Student: The binder covers one face of a helix, with a neighbouring strand and loop, on a CRISPR-associated protein from Eubacteriales.

The target sequence is: MNFINLSNHPSSGWGEEQKQAAKQWGTIIDYPFPEVNAQSSTQNIKELAETIVISVLKKNPSAIMCQGEMTLTYQLVKLFKEKGLTVLAACSERKISETILPDGTYQKKAVFQFVKFREY

The starting minibinder, of 89 residues, is: SLEAKFLAGFSKLLAVAKAAGEKMKTASPEEREALEQKLVKMAEGLFKKYPEAVKNMSSSTKNKLLRRIAKLDGSDALLQAVMKLFQSQ

Modelled complex:
């Protein structure tokens, strides 16, 4: 059984906590989230979701992390849940990181830190 | 028409992909990768040959073609390549 990363954030870039959380469901397999054409109709998005579900199911998923364009994500989540699969999103906290630059000025950046997967 | 010529080429691609999928059932990892790369190269060539047909193709037709790929065994690499090729328009 596999954990399918259906997103555009490859698992090679995940922190160790996120990798370990995903491994509770199985081996992590990356599946890039497709780019969605802005001109596509609602029906086109439904049909694309059906195609992606066919492809993903062949990878023997136990859980799917699904994050991408909102309208396609909704259709994918609906279809996967109808098939009894666990569908997840990565939940992160916004944290502020402060750095002193070489010129002595202060820089603040938002850093997003993984907390947990939550079911759709 | 250009679309008809593209679709004829796509049908040939599907036939080759179906045969490759059968071979992949008993293929080594190295043989599987070689078959996958061959299919992707064929798809790239087809799309390069008929750019106007691809540009003018409806989303409904594109989705039907993607679904035909998705139903084939061993089609992951080809499916992802064709999705990217349609999106580069």
């Amino acid at each position: 059984m596999n954990f399918i990363n259906l997103s555009n954030h490859p698992s090679s870039g995940w922190g160790e906590e996120q990798k370990q959380a995903a491994k509770q469901w199985g081996t992590i397999i990356d599946y890039p989230f497709p780019e969605v054409n802005a001109q596509s109709s609602t029906q086109n998005i439904k049909e694309l979701a059906e195609t992606i579900v066919i492809s993903v199911l062949k990878k023997n998923p136990s859980a799917i992390m699904c994050q991408g364009e909102m309208t396609l994500t909704y259709q994918l989540v609906k279809l996967f849940k109808e098939k009894g699969l666990t569908v997840l999103a990565a939940c992160s906290e916004r944290k502020i990181s402060e750095t002193i630059l070489p010129d002595g000025t202060y820089q603040k950046k938002a850093v997003f830190q993984f907390v947990k997967f939550r079911e759709y | 028409s250009l679309e008809a010529k593209f679709l004829a080429g796509f049908s040939k691609l599907l036939a080759v992909a179906k045969a490759a999928g059968e071979k992949m059932k008993t293929a080594s990892p190295e043989e599987r990768e070689a078959l996958e790369q061959k299919l992707v190269k064929m798809a790239e060539g087809l799309f390069k040959k008929y750019p106007e047909a691809v540009k003018n193709m409806s989303s409904s037709t594109k989705n039907k073609l993607l679904r035909r790929i998705a139903k084939l065994d061993g089609s992951d690499a080809l499916l992802q390549a064709v999705m990217k090729l349609f999106q580069s328009q």

What kind of evidence do we have?

Tutor: All structures and binding effects here are computed, and none of these binders has been made or assayed. The binder meets the target mainly through its fourth and fifth helices. Each trial makes replacements in the template, meaning the best binder so far.

Student: What comes of Q80A/M83N, both in the fifth helix?

Tutor: Predicted affinity rises sharply, and this becomes the template. Gln80 only grazes target Tyr31 and Pro32, and Met83 grazes target Tyr31 and Pro34. Ala80 has no lasting contact, but Asn83 hydrogen-bonds to the backbone of target Glu35. Binder Ser59, Asn63 and Gln87 also gain hydrogen bonds to target Asn44, Glu47 and Asn37, respectively. A short amide plausibly suits the loop's exposed backbone, though the two replacements share the credit.

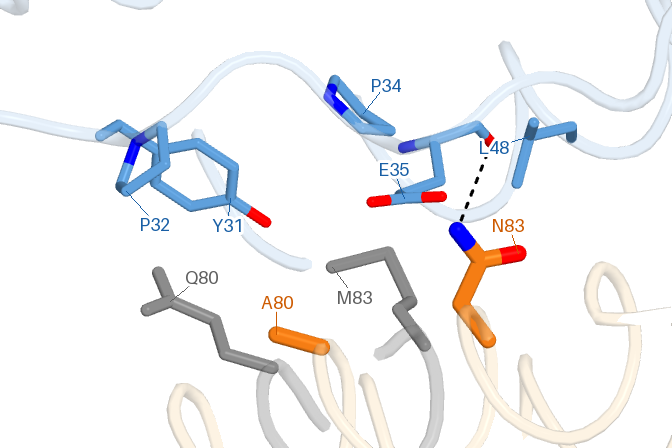
Q80A/M83N near target Tyr31, Pro32, Pro34 and Glu35, with old side chains gray, new ones orange and target residues blue. Throughout, dashed lines are the polar contacts of just the one model drawn; the discussion ignores those that don't recur across predictions.

Student: And A70L/Q87H, one in each contacting helix?

Tutor: This variant is much less likely to bind, by the model. In the template, Ala70 rests against target Ile54, while Gln87 lies against target Glu35 and hydrogen-bonds with target Asn37. The variant cannot be placed reliably, so its contacts are unknown. Leucine might crowd the target helix, or histidine might fit the loop poorly.

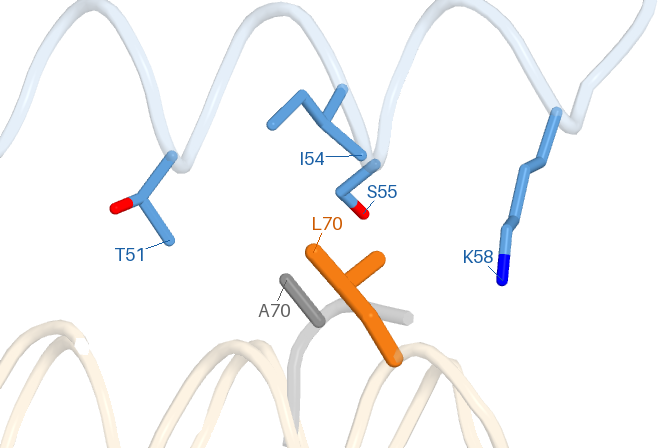
A70L with target Thr51, Ile54, Ser55 and Lys58.

Student: What does N83Y do alone?

Tutor: Predicted binding is reduced. Tyr83 keeps the bond to the backbone of target Glu35 and adds packing against target Leu48. However, binder Gln87 loses its hydrogen bonds with target Asn37, and binder Ser59 its bond to target Asn44. Accommodating the ring may cost more elsewhere than it earns locally.

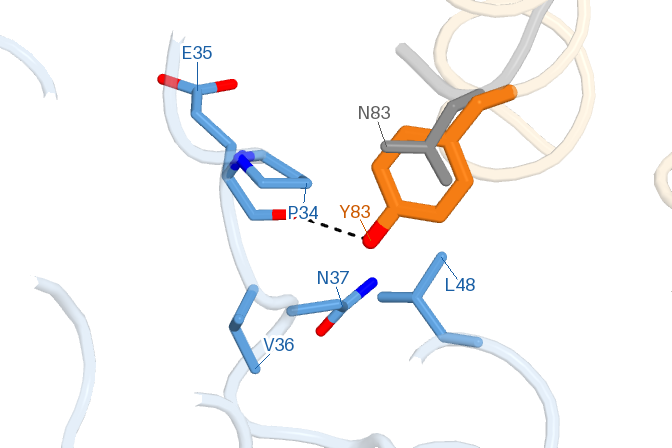
N83Y beside target Pro34, Glu35, Asn37 and Leu48.

Student: How about A19E/R67K/N83Q?

Tutor: Predicted affinity falls steeply. Position 19, in the first helix, has no stable target contact either way. Lys67 retains arginine's salt bridge to target Glu50 but lies against target Thr51 instead of Ile54. Gln83 still bonds to target Glu35 and reaches target Leu48, while binder Gln87 trades its bond to the target backbone at Asn37 for one at Glu35. The longer amide may shift the fit along the loop, but no replacement is isolated.

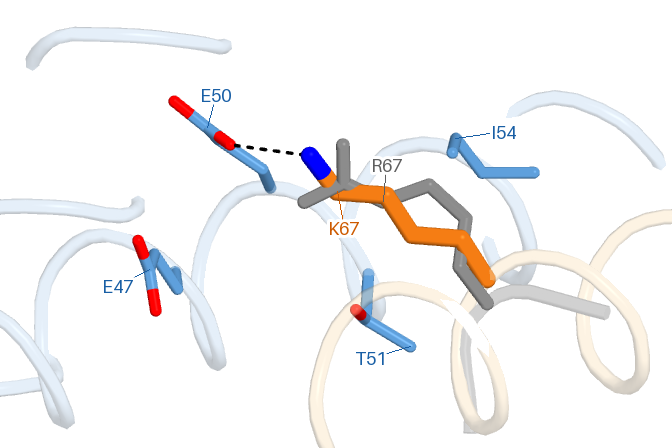
R67K with target Glu47, Glu50, Thr51 and Ile54.

Student: What about D73T, in the loop between the contacting helices?

Tutor: Predicted binding is greatly reduced. Asp73 only brushes target Lys58, and Thr73 has no persistent contact. Yet neighbouring binder Leu72 loses its backbone hydrogen bond to that lysine. Aspartate may help shape the turn that presents this backbone, which would explain how a residue with so little contact can matter.

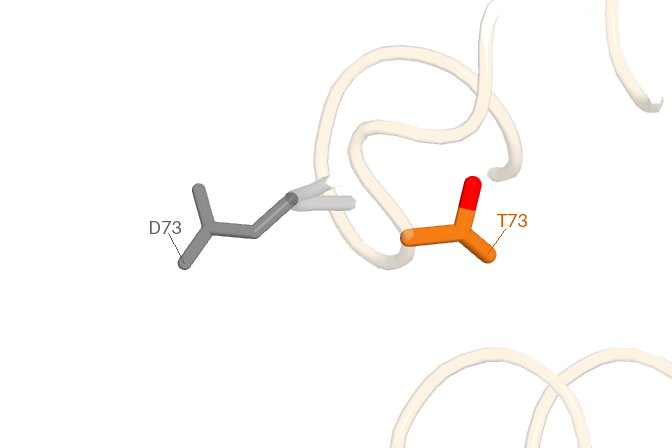
D73T, with the old binder overlaid on the new pose and no target residue near enough to draw.

Student: How does Q87L fare, near the end of the fifth helix?

Tutor: It is less likely to bind, by the model. Leucine still sits against target Glu35 and Asn37, but the hydrogen bonds with Asn37 disappear. A hydrocarbon side chain can fill similar space without replacing an amide's bonding, which this loop seems to favor.

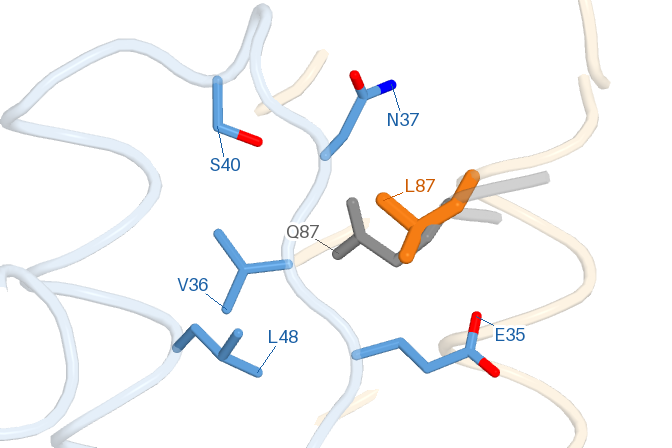
Q87L beside target Glu35, Val36 and Asn37.

Student: And S60D/A70I/K71L, all in the fourth helix?

Tutor: Predicted affinity falls a long way. In the template, Ser60 skims target Glu47, Ala70 meets target Ile54, and Lys71 skims target Ile54 and Lys58. No dependable arrangement emerges for the variant. Aspartate might repel that glutamate, and branched isoleucine might not fit where alanine does, but both are conjectures.

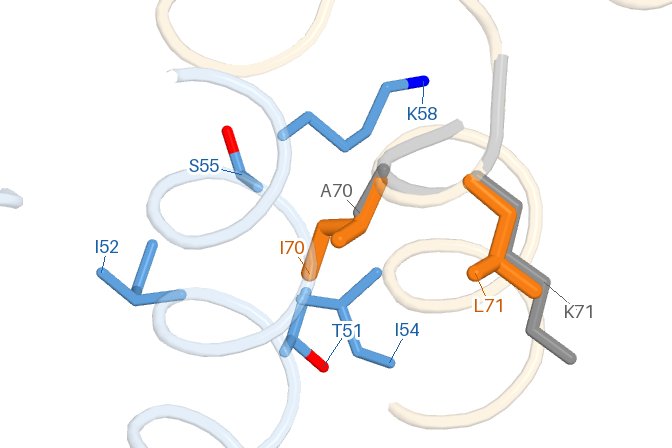
A70I and K71L overlaid on the template's pose, near target Thr51, Ile54 and Lys58.

Student: What happens with L66A/L79F/N83Y?

Tutor: The design is far less likely to bind, by the model. Leu66 lightly touches target Leu48 and Thr51, whereas alanine reaches only Thr51. Phe79 presses on target Thr51 and Ser55, which Leu79 merely grazes. Tyr83 keeps the bond to target Glu35 and leans on target Pro34 and Leu48. Meanwhile, the three hydrogen bonds gained by binder Ser59, Asn63 and Gln87 in the first trial vanish, suggesting that the redistributed bulk changes how the helices sit.

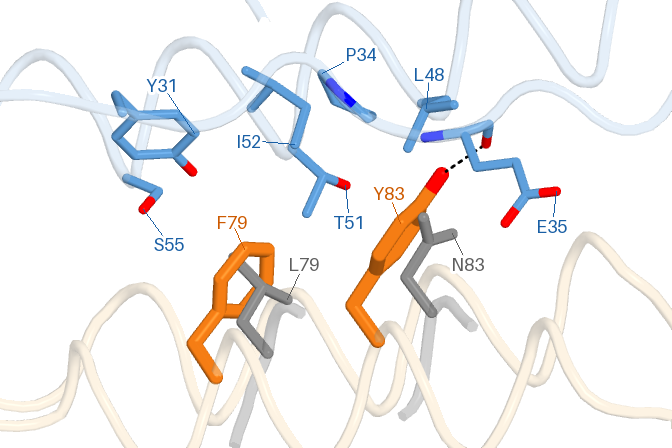
L79F and N83Y among target Pro34, Glu35, Leu48, Thr51 and Ser55.

Student: And L79R by itself?

Tutor: Predicted binding is severely reduced. Leu79 lies in light contact with target Tyr31, Thr51, Ile52 and Ser55, and the arginine variant has no trustworthy placement. A long, charged side chain probably fits badly over this uncharged patch, where it could lose water without gaining a partner.

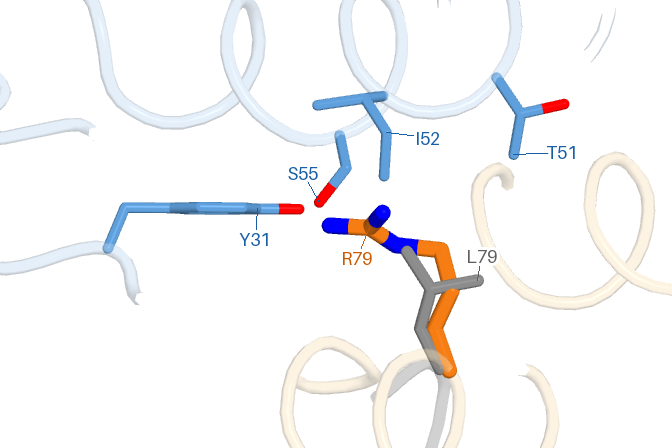
L79R overlaid on the template's pose, with target Tyr31, Thr51, Ile52 and Ser55.

Student: What does D73Q/L79N/Q89T give?

Tutor: A large fall in predicted affinity. All three original residues touch the target only lightly: Asp73 at Lys58, Leu79 at the patch just described, and terminal Gln89 at Asn37. The variant's position is too uncertain to read contacts from. The single replacements at 73 and 79 make both suspects, without settling the cause.

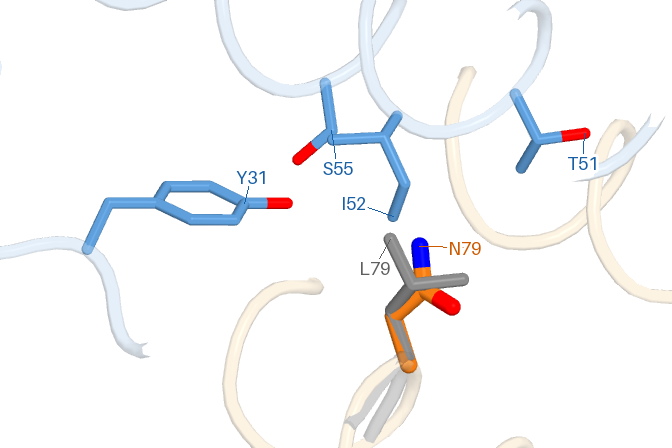
L79N superimposed on the template's pose, near target Tyr31, Thr51, Ile52 and Ser55.

Student: How about K71V/L79M?

Tutor: Predicted binding is strongly reduced. Val71, like lysine, just brushes target Ile54 and Lys58, while Met79 settles against target Ser55. Binder Asn63 and Arg67 gain hydrogen bonds to target Thr51, but the bonds to target Asn44 and Glu47 go. These exchanges do not clearly explain so large a drop.

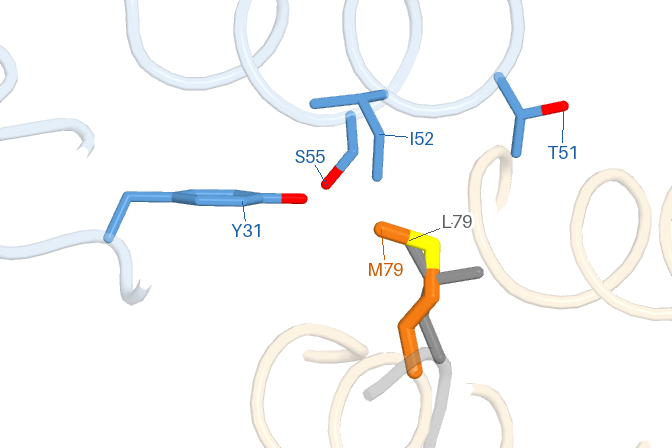
L79M with target Tyr31, Thr51, Ile52 and Ser55.

Student: What is the result of A70T/D76E?

Tutor: Predicted affinity falls. Thr70 gives up alanine's packing against target Ile54, and its backbone bonds to target Lys58. Glu76, in the fifth helix, preserves aspartate's salt bridge to target Lys59 and adds packing there. Binder Asn63 switches from target Glu47 to Thr51. Both side chains grow, so either might nudge the binder out of position.

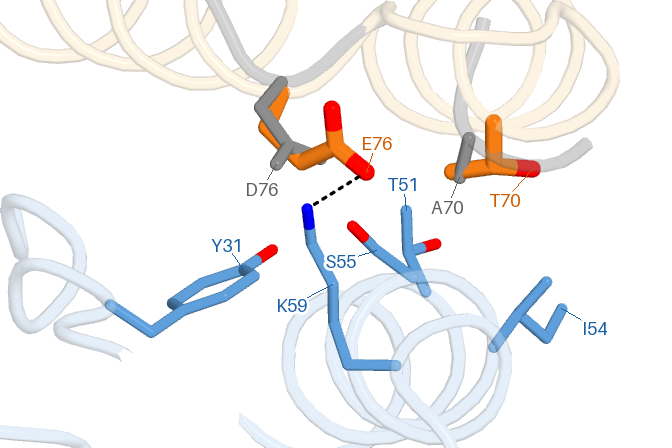
A70T/D76E near target Thr51, Ile54, Ser55 and Lys59.

Student: And S59W, in the fourth helix?

Tutor: Predicted binding is improved, and Trp59 joins the template. Serine's hydrogen bond to target Asn44 gives way to packing against the same residue. Elsewhere, binder Arg67 and Asp76 gain hydrogen bonds to target Thr51 and Ser55, and binder Gln87 meets target Val36. The broad indole ring probably offers enough surface to outweigh an exposed hydrogen bond, for which water competes.

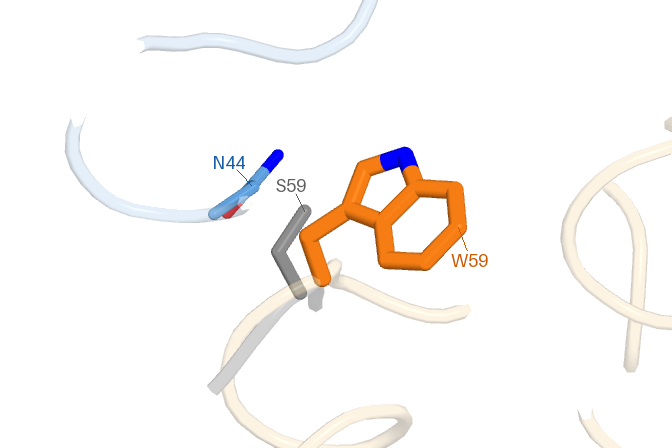
S59W beside target Asn44.

Student: What does N63L/N83Y do to that template?

Tutor: It makes it less likely to bind, by the model. Leu63, in the fourth helix, exchanges asparagine's hydrogen bond to target Glu47 for packing against target Asn44, Glu47 and Leu48. Tyr83 again bonds to target Glu35 and touches Leu48, while binder Trp59 loses contact with target Asn44. Tyrosine alone is unfavorable in the earlier template, so leucine's own effect is unclear.

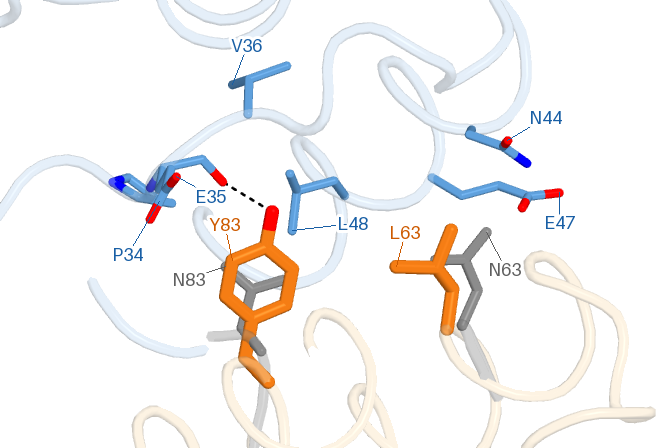
N63L/N83Y with target Glu35, Asn44, Glu47 and Leu48.

Student: How about F47V/A80F/Q87N?

Tutor: Predicted affinity rises, and all three carry forward. Binder position 47, in the second helix, has no regular target contact before or after. Phe80 lies against target Tyr31 and Pro32, where alanine offers nothing steady. Asn87 makes fewer contacts than glutamine but still meets target Glu35 and bonds to the backbone of target Asn37, a residue that binder Trp59 now touches too. Aromatic rings pack well with tyrosine and proline, so Phe80 is an attractive explanation, though the trial cannot single it out.

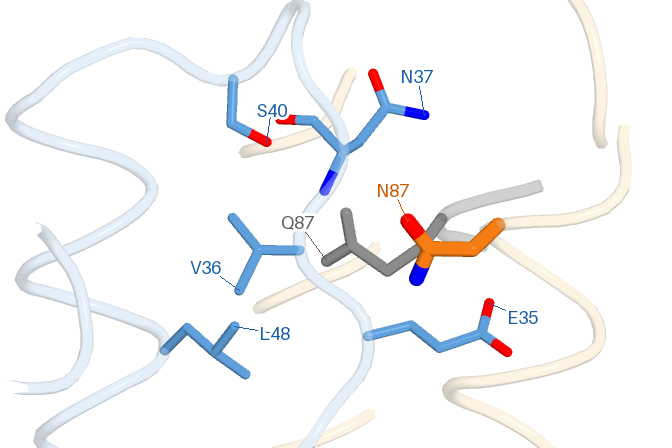
Q87N beside target Glu35, Val36 and Asn37.

Student: What follows from R67M/D76N/F80Y?

Tutor: Predicted binding is reduced by a wide margin. Met67 keeps arginine's packing on target Thr51 and Ile54 but cannot form its salt bridge with target Glu50. Asn76 bonds to target Ser55 and gives up the bridge to target Lys59. Tyr80 retains target Pro32 but loses Tyr31. Removing both charge pairs is a likely cause, with the altered ring possibly contributing.

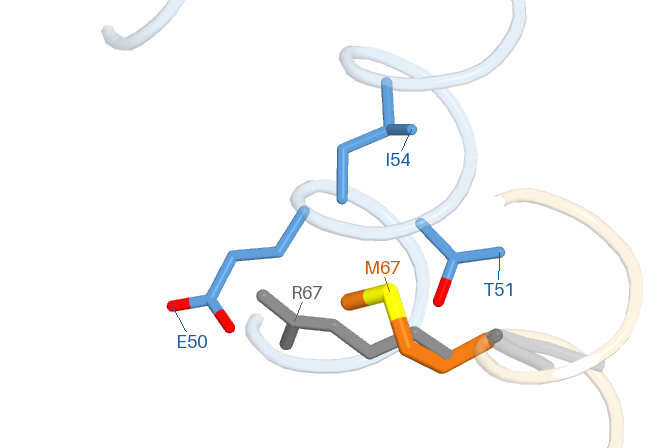
R67M with target Glu50, Thr51 and Ile54.

Student: And F80R/N83Q?

Tutor: Predicted affinity falls heavily. Arg80 touches target Pro32 but lacks phenylalanine's contact with target Tyr31. Gln83 holds the backbone bond to target Glu35 without asparagine's packing on target Pro34, and binder Asn87 loses its bond to target Asn37. Longer, more flexible side chains seem to fit this stretch less snugly, although their effects cannot be separated.

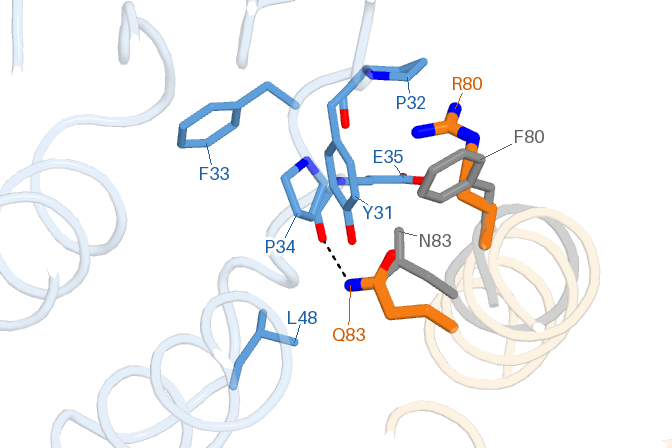
F80R/N83Q near target Tyr31, Pro32, Pro34 and Glu35.

Student: Which design is best overall?

Tutor: The template carrying F47V/S59W/Q80F/M83N/Q87N relative to the start, with predicted binding greatly improved.

Its sequence is: SLEAKFLAGFSKLLAVAKAAGEKMKTASPEEREALEQKLVKMAEGLVKKYPEAVKNMSWSTKNKLLRRIAKLDGSDALLFAVNKLFNSQ

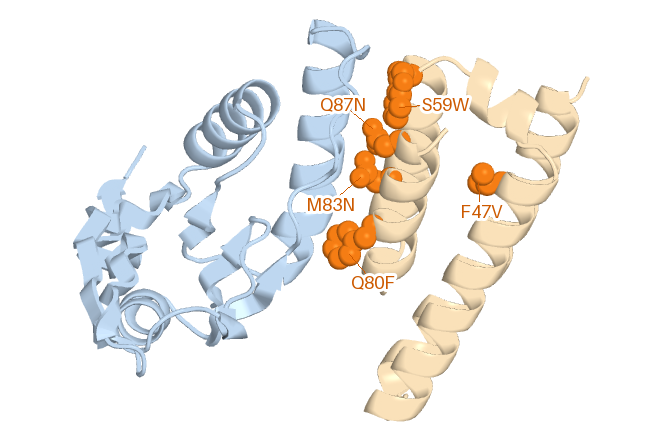
The whole final complex, with the target pale blue, the binder pale orange and side chains that differ from the start as orange spheres.

Student: So what does this target want from a binder?

Tutor: Along the target's strand and loop, the predictions favor short amides at binder positions 83 and 87, bonding to the backbone of target Glu35 and Asn37, and phenylalanine at 80 against target Tyr31 and Pro32. Each of these arrives alongside other replacements, whereas tryptophan at 59, against target Asn44, helps on its own.

Along the target helix, they favor keeping complementary charges, binder Arg67 with target Glu50 and binder Asp76 with target Lys59. Binder Asn63 bonds to the backbone of target Asn44, and the binder backbone at 70 to 72 holds target Lys58, apparently supported by binder Asp73.

They disfavor tyrosine at 83, leucine at 87, threonine at 73 and arginine at 79. On the less direct evidence of combined replacements, they also argue against glutamine at 83, enlarging Ala70, or the other substitutes tried for Leu79, however light its contact looks.